# Reading a nanobody interface on pyridoxamine 5'-phosphate oxidase

The starting design is a nanobody (VHH) that sits across a helix of a Streptomycetaceae pyridoxamine 5'-phosphate oxidase and reaches onto neighbouring strands and loops. All structures and binding outcomes here are computational estimates, and none has been measured.

Target: MSTTDSHPGPPGGPRGTIGPSPASRSEATIDAMKPDQIPSADTSPLDERQCLRLLAATRVGRVVYTVGALPAVLPTRYRLDADGSVLLSAAAGSELVRAVSGALVAFEAGEVSESDGSGWSVTVLGRADVTEARTPHEPAGLRRPGQVCIRIHAELVTGRLLPNAGAGRP

Starting nanobody: QLQLVESGGGLVQAGGSMRLSCAASGTISMAVVGWHRQAPGKQRELVAKIFKSFMMYDDSVKGRFTISRDNTKNTVYLQMNSLKVEDTAVYYCAAITVDDKVRTYWGQGTQVTVSS

Computed backbone of the complex, before any changes:
């Protein structure tokens, strides 16, 4: 018994003549959300000197960089140099080193107090250079094999203070 | 040059209280000021810091220690309650400033000894 092997072609559906989808209306309302309605609107700006003081008092942050046109975020220990540059130590063959050398990157550090919800965040935007590893603590001439120093120049420093929400014990 | 002078250290029994003071020779209202401690044979560690209304504490002292500042006296305080023997250390005040560059100033330290 032979089976019919002919198939009707696909039915003609709308071909590019459909108007904008109904979702455009809902998304336009969402897309029109004003900047002052964003959840972080409670923060206060910090000036550059305040930002640098906070960065100098802290030892852990995160570097934000690009790999294959995608953003990446890596937590790392850091030190702040006297000129305001962010110094990282990393393995010479690491993805971080390959991705950031000569590139524009961001670095963020911040803290939140669990007792009252206050906090701060500082972002450093700048070009990153890679040099031979000399940690600021080591004697001159001592090298660490397999480690390099990443310097992020403080080309733009911005920051904000998260106000004390927990002290609102009304 | 900013000078920092700690005071208020001494001997106290476990469970007791003590207040340290850090007097600055100049204004510190916009500085980040911290208390650090170094126990015998250990690395110096941050205990608490203050910047404007923001305060941060090491986990080992949360709920027991309070950092505060009196800008009219250029003085930062560390109130230490419910002291434990492991709080025994030399306590140092540090202030971070930015003028032409980032600088950290340290006091000479004050000994805190907690007896059991």
């Amino acid at each position: 018994m032979s089976t019919t092997d002919s198939h009707p072609g696909p039915p003609g559906g709308p071909r590019g003549t459909i108007g904008p989808s109904p979702a455009s209306r809902s998304e336009a309302t969402i897309d029109a959300m004003k900047p002052d309605q964003i959840p972080s609107a409670d923060t206060s700006p910090l000036d550059e000197r305040q930002c640098l003081r906070l960065l100098a008092a802290t030892r852990v942050g995160r570097v934000v960089y690009t790999v294959g046109a995608l953003p990446a975020v890596l937590p790392t220990r850091y030190r702040l140099d006297a000129d305001g540059s962010v110094l990282l130590s990393a393995a010479a063959g690491s993805e971080l080193v390959r991705a950031v050398s000569g590139a524009l990157v961001a670095f963020e550090a911040g803290e939140v107090s669990e007792s009252d919800g206050s906090g701060w965040s500082v972002t450093v935007l700048g070009r990153a250079d890679v040099t031979e590893a000399r940690t600021p603590h080591e004697p001159a001439g001592l090298r660490r094999p397999g480690q390099v120093c990443i310097r992020i120049h403080a080309e733009l420093v911005t920051g904000r203070l998260l106000p004390n929400a927990g002290a609102g014990r009304p | 040059q900013l000078q920092l002078v700690e005071s208020g250290g001494g001997l106290v029994q476990a469970g007791g209280s003590m207040r340290l003071s850090c007097a600055a020779s100049g204004t510190i209202s916009m500085a980040v000021v911290g208390w650090h401690r170094q126990a015998p044979g250990k690395q110096r560690e941050l205990v608490a810091k203050i910047f404007k209304s923001f305060m941060m504490y090491d986990d080992s002292v949360k709920g027991r220690f309070t950092i505060s500042r009196d800008n009219t006296k250029n003085t930062v305080y560390l109130q230490m309650n419910s002291l434990k023997v492991e709080d025994t250390a030399v306590y140092y005040c540090a202030a971070i400033t930015v003028d032409d560059k980032v600088r950290t100033y340290w006091g000479q330290g004050t000994q805190v000894t907690v007896s059991s």

Numbering runs sequentially along each chain, with no antibody scheme. The binder's Met30 and Val32 (CDR1), Phe51 (CDR2), and Ile96 and Val98 (CDR3) gather around the target helix from Arg49 to Ala57. CDR2 also reaches the strands around target Glu111, while CDR3 meets target Leu80 and Ala82.

Every mutation is in the binder. Each trial is built on and compared with the reference, meaning the best design so far.

## The Glu111 patch and the Ala82 loop

Trial 1 is K49F. Lys49 forms a salt bridge with target Glu111 and a hydrogen bond to the backbone of target Ala57. The variant shows sharply reduced predicted binding. It cannot be placed reliably, probably because a phenyl ring supplies neither the charge nor the hydrogen bond donor.

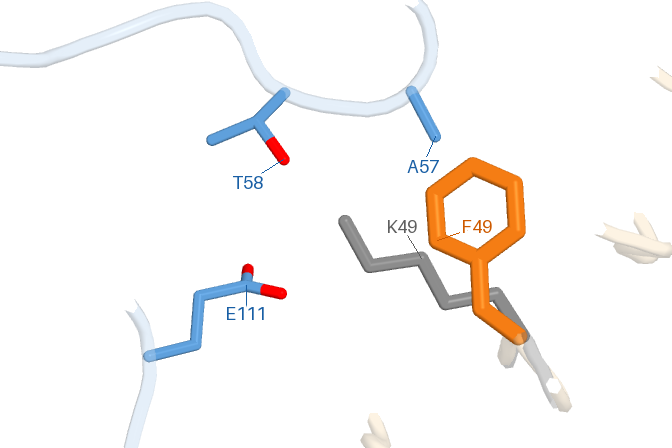
K49F on the reference pose, with the old side chain gray, the new one orange, and target Ala57, Thr58 and Glu111 blue. Each close-up shows one of several predicted models, with close polar atoms joined by dashes; the text goes by what most predictions agree on, which may be fewer bonds.

Trial 2 is V102L. Val102 rests against target Leu80 and Ala82, with a backbone-to-backbone hydrogen bond to the latter. The predicted change in binding is a large decrease. No dependable pose emerges, but leucine's extra reach may keep the backbones from pairing.

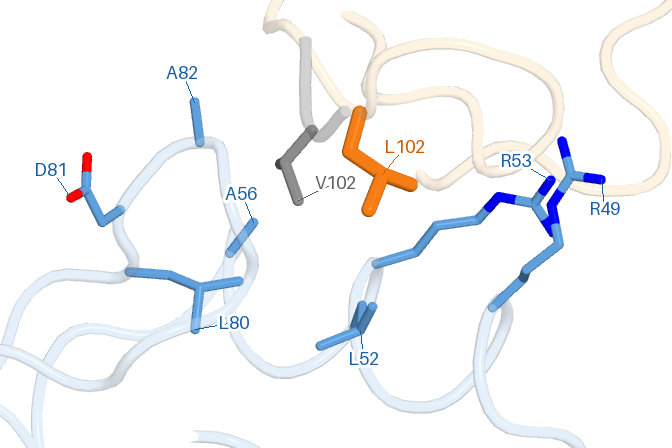
V102L on the reference pose, near target Leu52, Leu80 and Ala82.

Trial 3 is M56K, replacing a methionine that lies against target Glu111. Here's the deal: it is predicted to bind far better, and it becomes the reference. Lys56 only grazes target Glu111 and Val112, while binder Val102 picks up target Leu52. A positive charge near the glutamate plausibly helps, though these contacts hardly explain so large a gain.

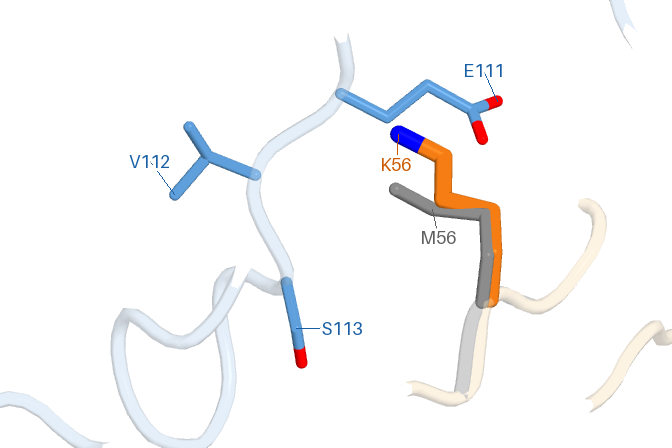
M56K beside target Glu111, Val112 and Ser113.

Trial 4 is F54V. The Phe54 ring covers target Glu111, Ser118, Gly119 and Trp120. As a result of the mutation, much of the predicted affinity is lost. The binding mode becomes uncertain, and valine is probably too small to span this strand surface.

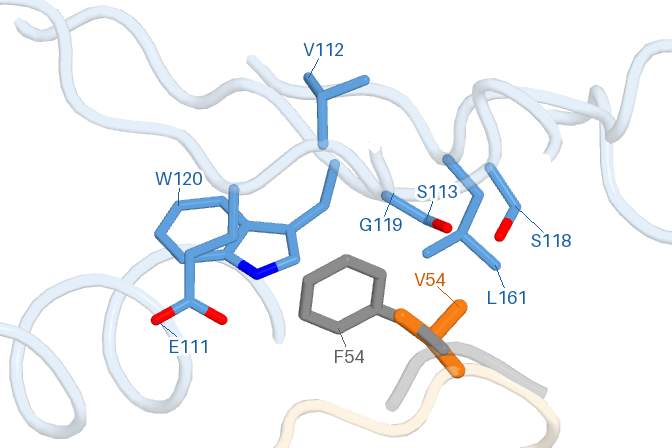
F54V with target Glu111, Ser118, Gly119 and Trp120.

Trial 5, S53D+F54N, replaces the same ring along with Ser53, which has no consistent target contact. The variant shows much weaker predicted binding and no trustworthy placement. Losing the aromatic face could be enough, although the aspartate's effect cannot be separated out.

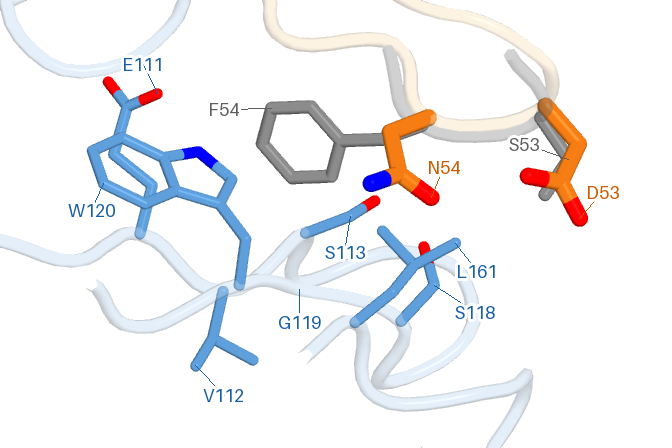
S53D+F54N on the reference pose, near target Glu111, Ser118 and Trp120.

## The helix and its flanks

Trial 6 is K49N+V98M. In the current reference, Lys49 bonds to target Ala57, Thr58 and Glu111, while Val98 leans on target Arg49 and Leu52. The computed effect is a steep drop in binding, with the pose unresolved. Short, neutral asparagine cannot keep the salt bridge, which is a likely cost, but the methionine may contribute.

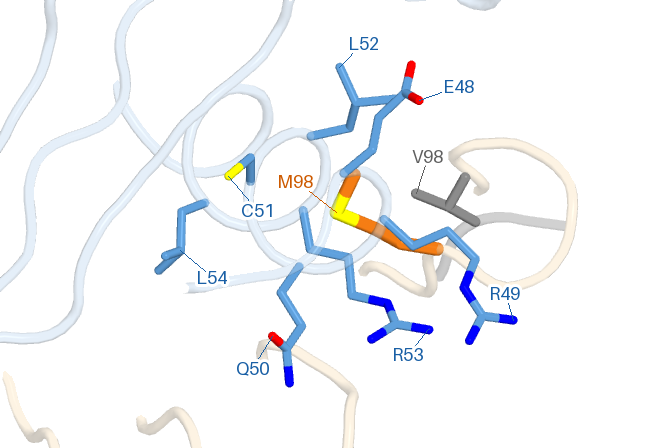
V98M on the reference pose, beside target Arg49, Leu52 and Arg53.

Trial 7 is M30W+V32W. Met30 touches target Gln50 and hydrogen bonds through its backbone to target Arg53, and Val32 sits against target Arg53 and Leu54. The upshot is that this pair is expected to bind far worse. There is no reliable structure to inspect, but the bulky indoles may crowd CDR1 off the helix.

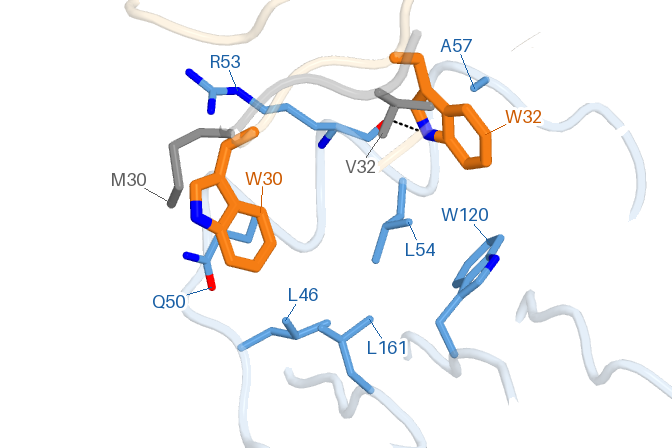
M30W+V32W with target Gln50, Arg53 and Leu54.

Trial 8 is F54H+V102M, changing the ring over target Trp120 and the valine against target Leu52, Leu80 and Ala82. With these mutations, modelled affinity falls a long way. The complex is poorly defined. Histidine is more polar than phenylalanine and methionine is longer than valine, so either could spoil the fit.

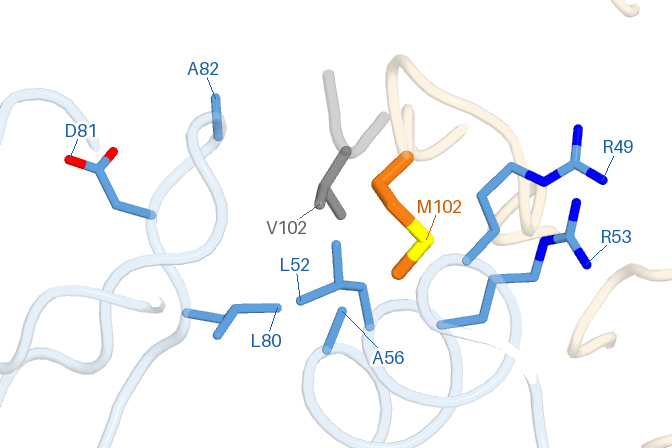
V102M on the reference pose, near target Leu52, Leu80 and Ala82.

Trial 9, T97E+V102P, changes that valine together with Thr97, which just brushes target Arg53. The variant shows greatly reduced predicted binding. Glu97 forms a salt bridge with Arg53, but Pro102 keeps only target Leu80. Binder Phe54 also loses target Ser118, and binder Val98 loses target Arg49. Proline lacks a backbone NH and constrains the loop, so the vanished hydrogen bond to target Ala82 makes it the likelier culprit.

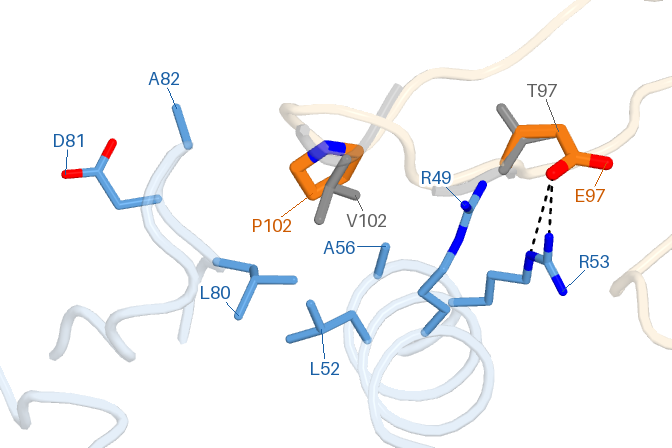
T97E+V102P with target Arg53, Leu80 and Ala82.

Trial 10 is F51S+K101V. Phe51 nestles among target Leu46, Gln50 and Leu54, and Lys101 lies against target Ala82. The predicted change is a large decrease in binding, without a settled pose. Serine would leave the leucines uncovered, though the valine may share the blame.

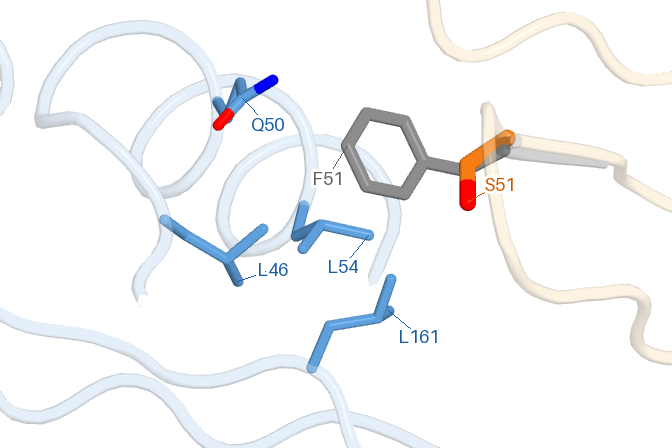
F51S on the reference pose, with target Leu46, Gln50, Leu54 and Leu161.

Trial 11 is I96L, at a residue contacting target Arg53, Ala56 and Ala57. In short, it is predicted to bind far worse. No pose is firm enough for contacts to explain why. Moving the side chain's branch point may disturb its fit or the shape of CDR3.

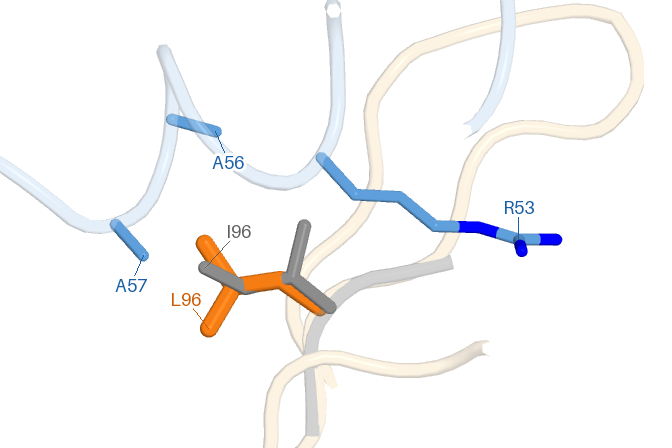
I96L against target Arg53, Ala56 and Ala57.

Trial 12 is K101T+V102I, altering neighbours that both touch target Ala82. As a result, predicted affinity drops heavily. Thr101 hydrogen bonds to the Ala82 backbone, and Ile102 keeps target Leu52 and Leu80 but loses both its packing and its backbone bond with Ala82. Elsewhere, binder Lys52 reaches target Leu161, and binder Lys56 forms a salt bridge with target Glu111. These additions apparently cannot make up for disturbing the backbone pairing.

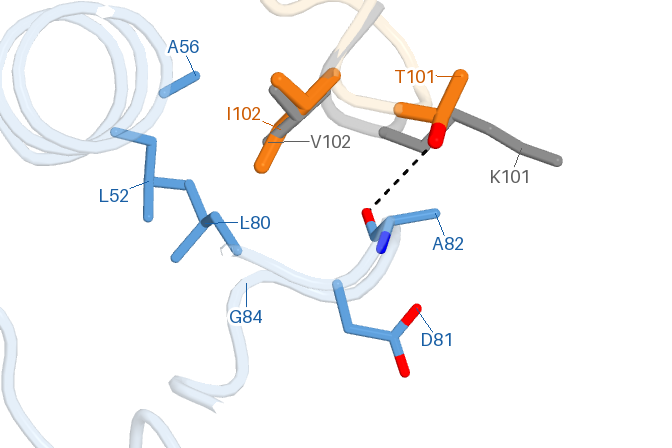
K101T+V102I with target Leu52, Leu80 and Ala82.

## Around Gln50 and Arg53, and along CDR3

Trial 13 is M30R+F51Y. Both original residues touch target Gln50, with Phe51 also covering target Leu46 and Leu54. The variant shows far poorer predicted binding and no dependable placement. Arginine may be repelled by target Arg53, and tyrosine's hydroxyl may sit badly among the leucines.

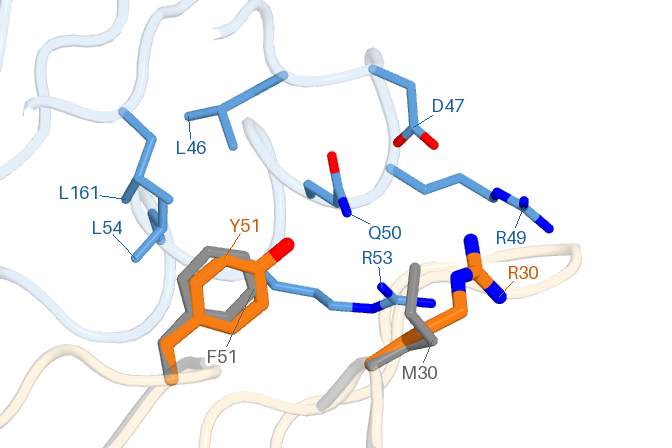
M30R+F51Y on the reference pose, near target Leu46, Gln50, Arg53 and Leu54.

Trial 14 is M30D, replacing the methionine that contacts target Gln50 and Arg53. The predicted change in binding is an increase, so M30D joins M56K in the reference. Asp30 keeps the Gln50 packing and the backbone bond to Arg53, and adds a hydrogen bond to Gln50 and a salt bridge with Arg53. These seem to outweigh the nearby negative charge of target Asp47.

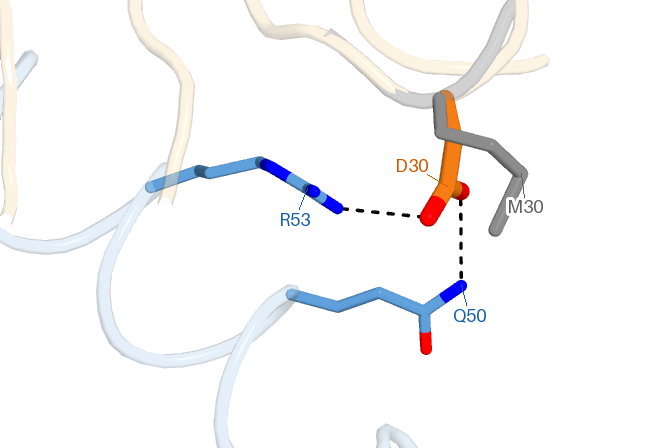
M30D with target Gln50 and Arg53.

Trial 15 is K101W, at the lysine resting on target Ala82. Here the variant is expected to bind worse. Trp101 still touches Ala82, and binder Val98 gains target Arg53, so the contacts do not explain the decline.

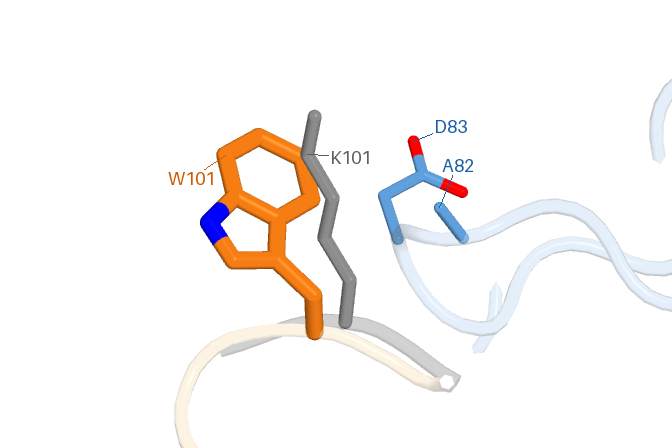
K101W near target Ala82 and Asp83, with the old binder laid onto the new pose.

Trial 16 is I96W, at the isoleucine over target Arg53, Ala56 and Ala57. Predicted affinity is essentially neither gained nor lost, and the reference keeps Ile96. Trp96 retains Ala56 and Ala57 and hydrogen bonds to the Ala56 backbone, while binder Val98 takes up contact with Arg53. That compensation may be why tryptophan is tolerated where leucine is not, since size alone cannot account for both results.

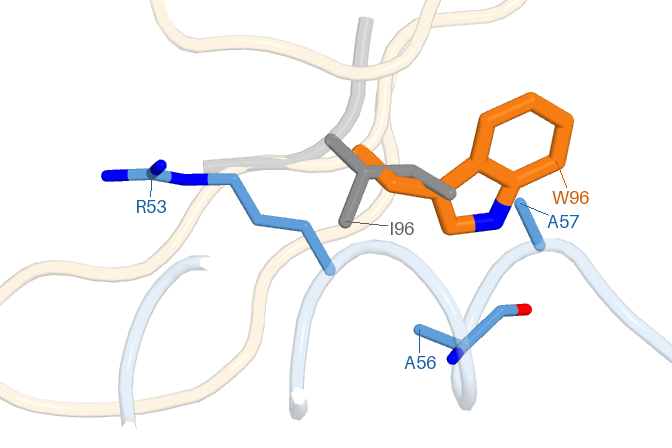
I96W against target Arg53, Ala56 and Ala57.

Trial 17 is A31S+T97E, where both original residues only skim target Arg53. The variant shows improved predicted binding, and both mutations enter the reference. Ser31 remains a marginal contact, whereas Glu97 forms a salt bridge with Arg53. That bridge is the likelier source of the gain, though neither mutation is tested alone. The result also strengthens the case against the proline in trial 9.

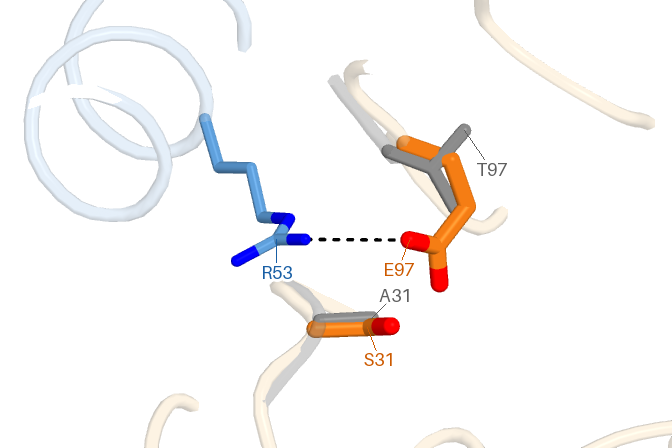
A31S+T97E around target Arg53, with the old binder laid onto the new pose.

Trial 18 is F51M+D99W. Phe51 now contacts target Leu46, Gln50, Leu54 and Leu161, while Asp99 scarcely reaches target Arg49. The computed effect is a decrease in binding. Met51 holds only Leu54, and Trp99 still hardly meets Arg49. Binder Asp30 loses its contacts with target Gln50, along with its closeness to target Asp47. Thinner packing without the phenyl ring is the probable cause, although the tryptophan may play a part.

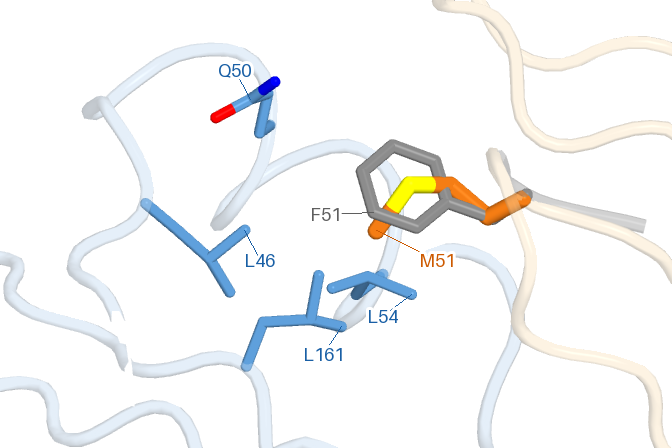
F51M with target Leu46, Gln50, Leu54 and Leu161.

## The whole interface

The best design comes from trial 17 and carries M30D+A31S+M56K+T97E. It is predicted to bind far better than the start, and its interface is modelled with confidence.

Final nanobody: QLQLVESGGGLVQAGGSMRLSCAASGTISDSVVGWHRQAPGKQRELVAKIFKSFMKYDDSVKGRFTISRDNTKNTVYLQMNSLKVEDTAVYYCAAIEVDDKVRTYWGQGTQVTVSS

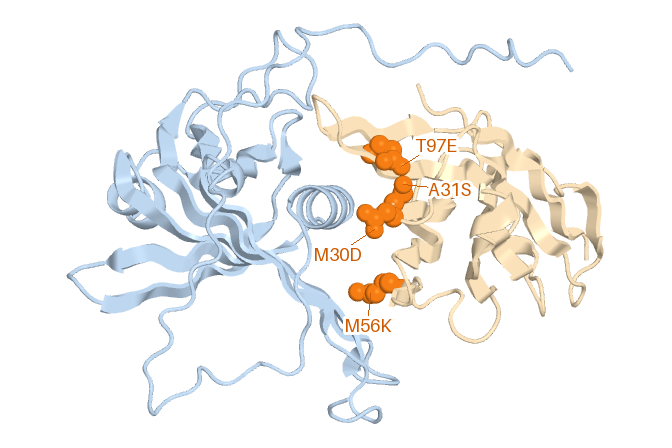
The final complex, with the target pale blue, the binder pale orange, and the side chains of M30D+A31S+M56K+T97E as orange spheres.

The predictions favor matching the target's local charges. That means acidic side chains at binder positions 30 and 97 around target Arg53, and lysines at 49 and 56 near target Glu111, with Lys49 making the direct salt bridge.

They also favor well-fitted hydrophobic packing. Binder Phe51 covers the target's leucine patch, Phe54 spans the strands around target Trp120, and the binder's compact Val32 and Val98 sit on the helix. Position 96 accepts isoleucine or tryptophan. Beside target Ala82, the preference is for Lys101 and Val102, with the valine's backbone hydrogen bond intact.

The predictions argue against removing the binder's Lys49 charge, replacing Phe51 or Phe54, loading CDR1 with bulky residues, or putting a longer side chain or proline at 102, though several of these warnings rest on paired mutations. Even conservative swaps need care on this target, since leucine at either 96 or 102 is enough to cut predicted binding sharply.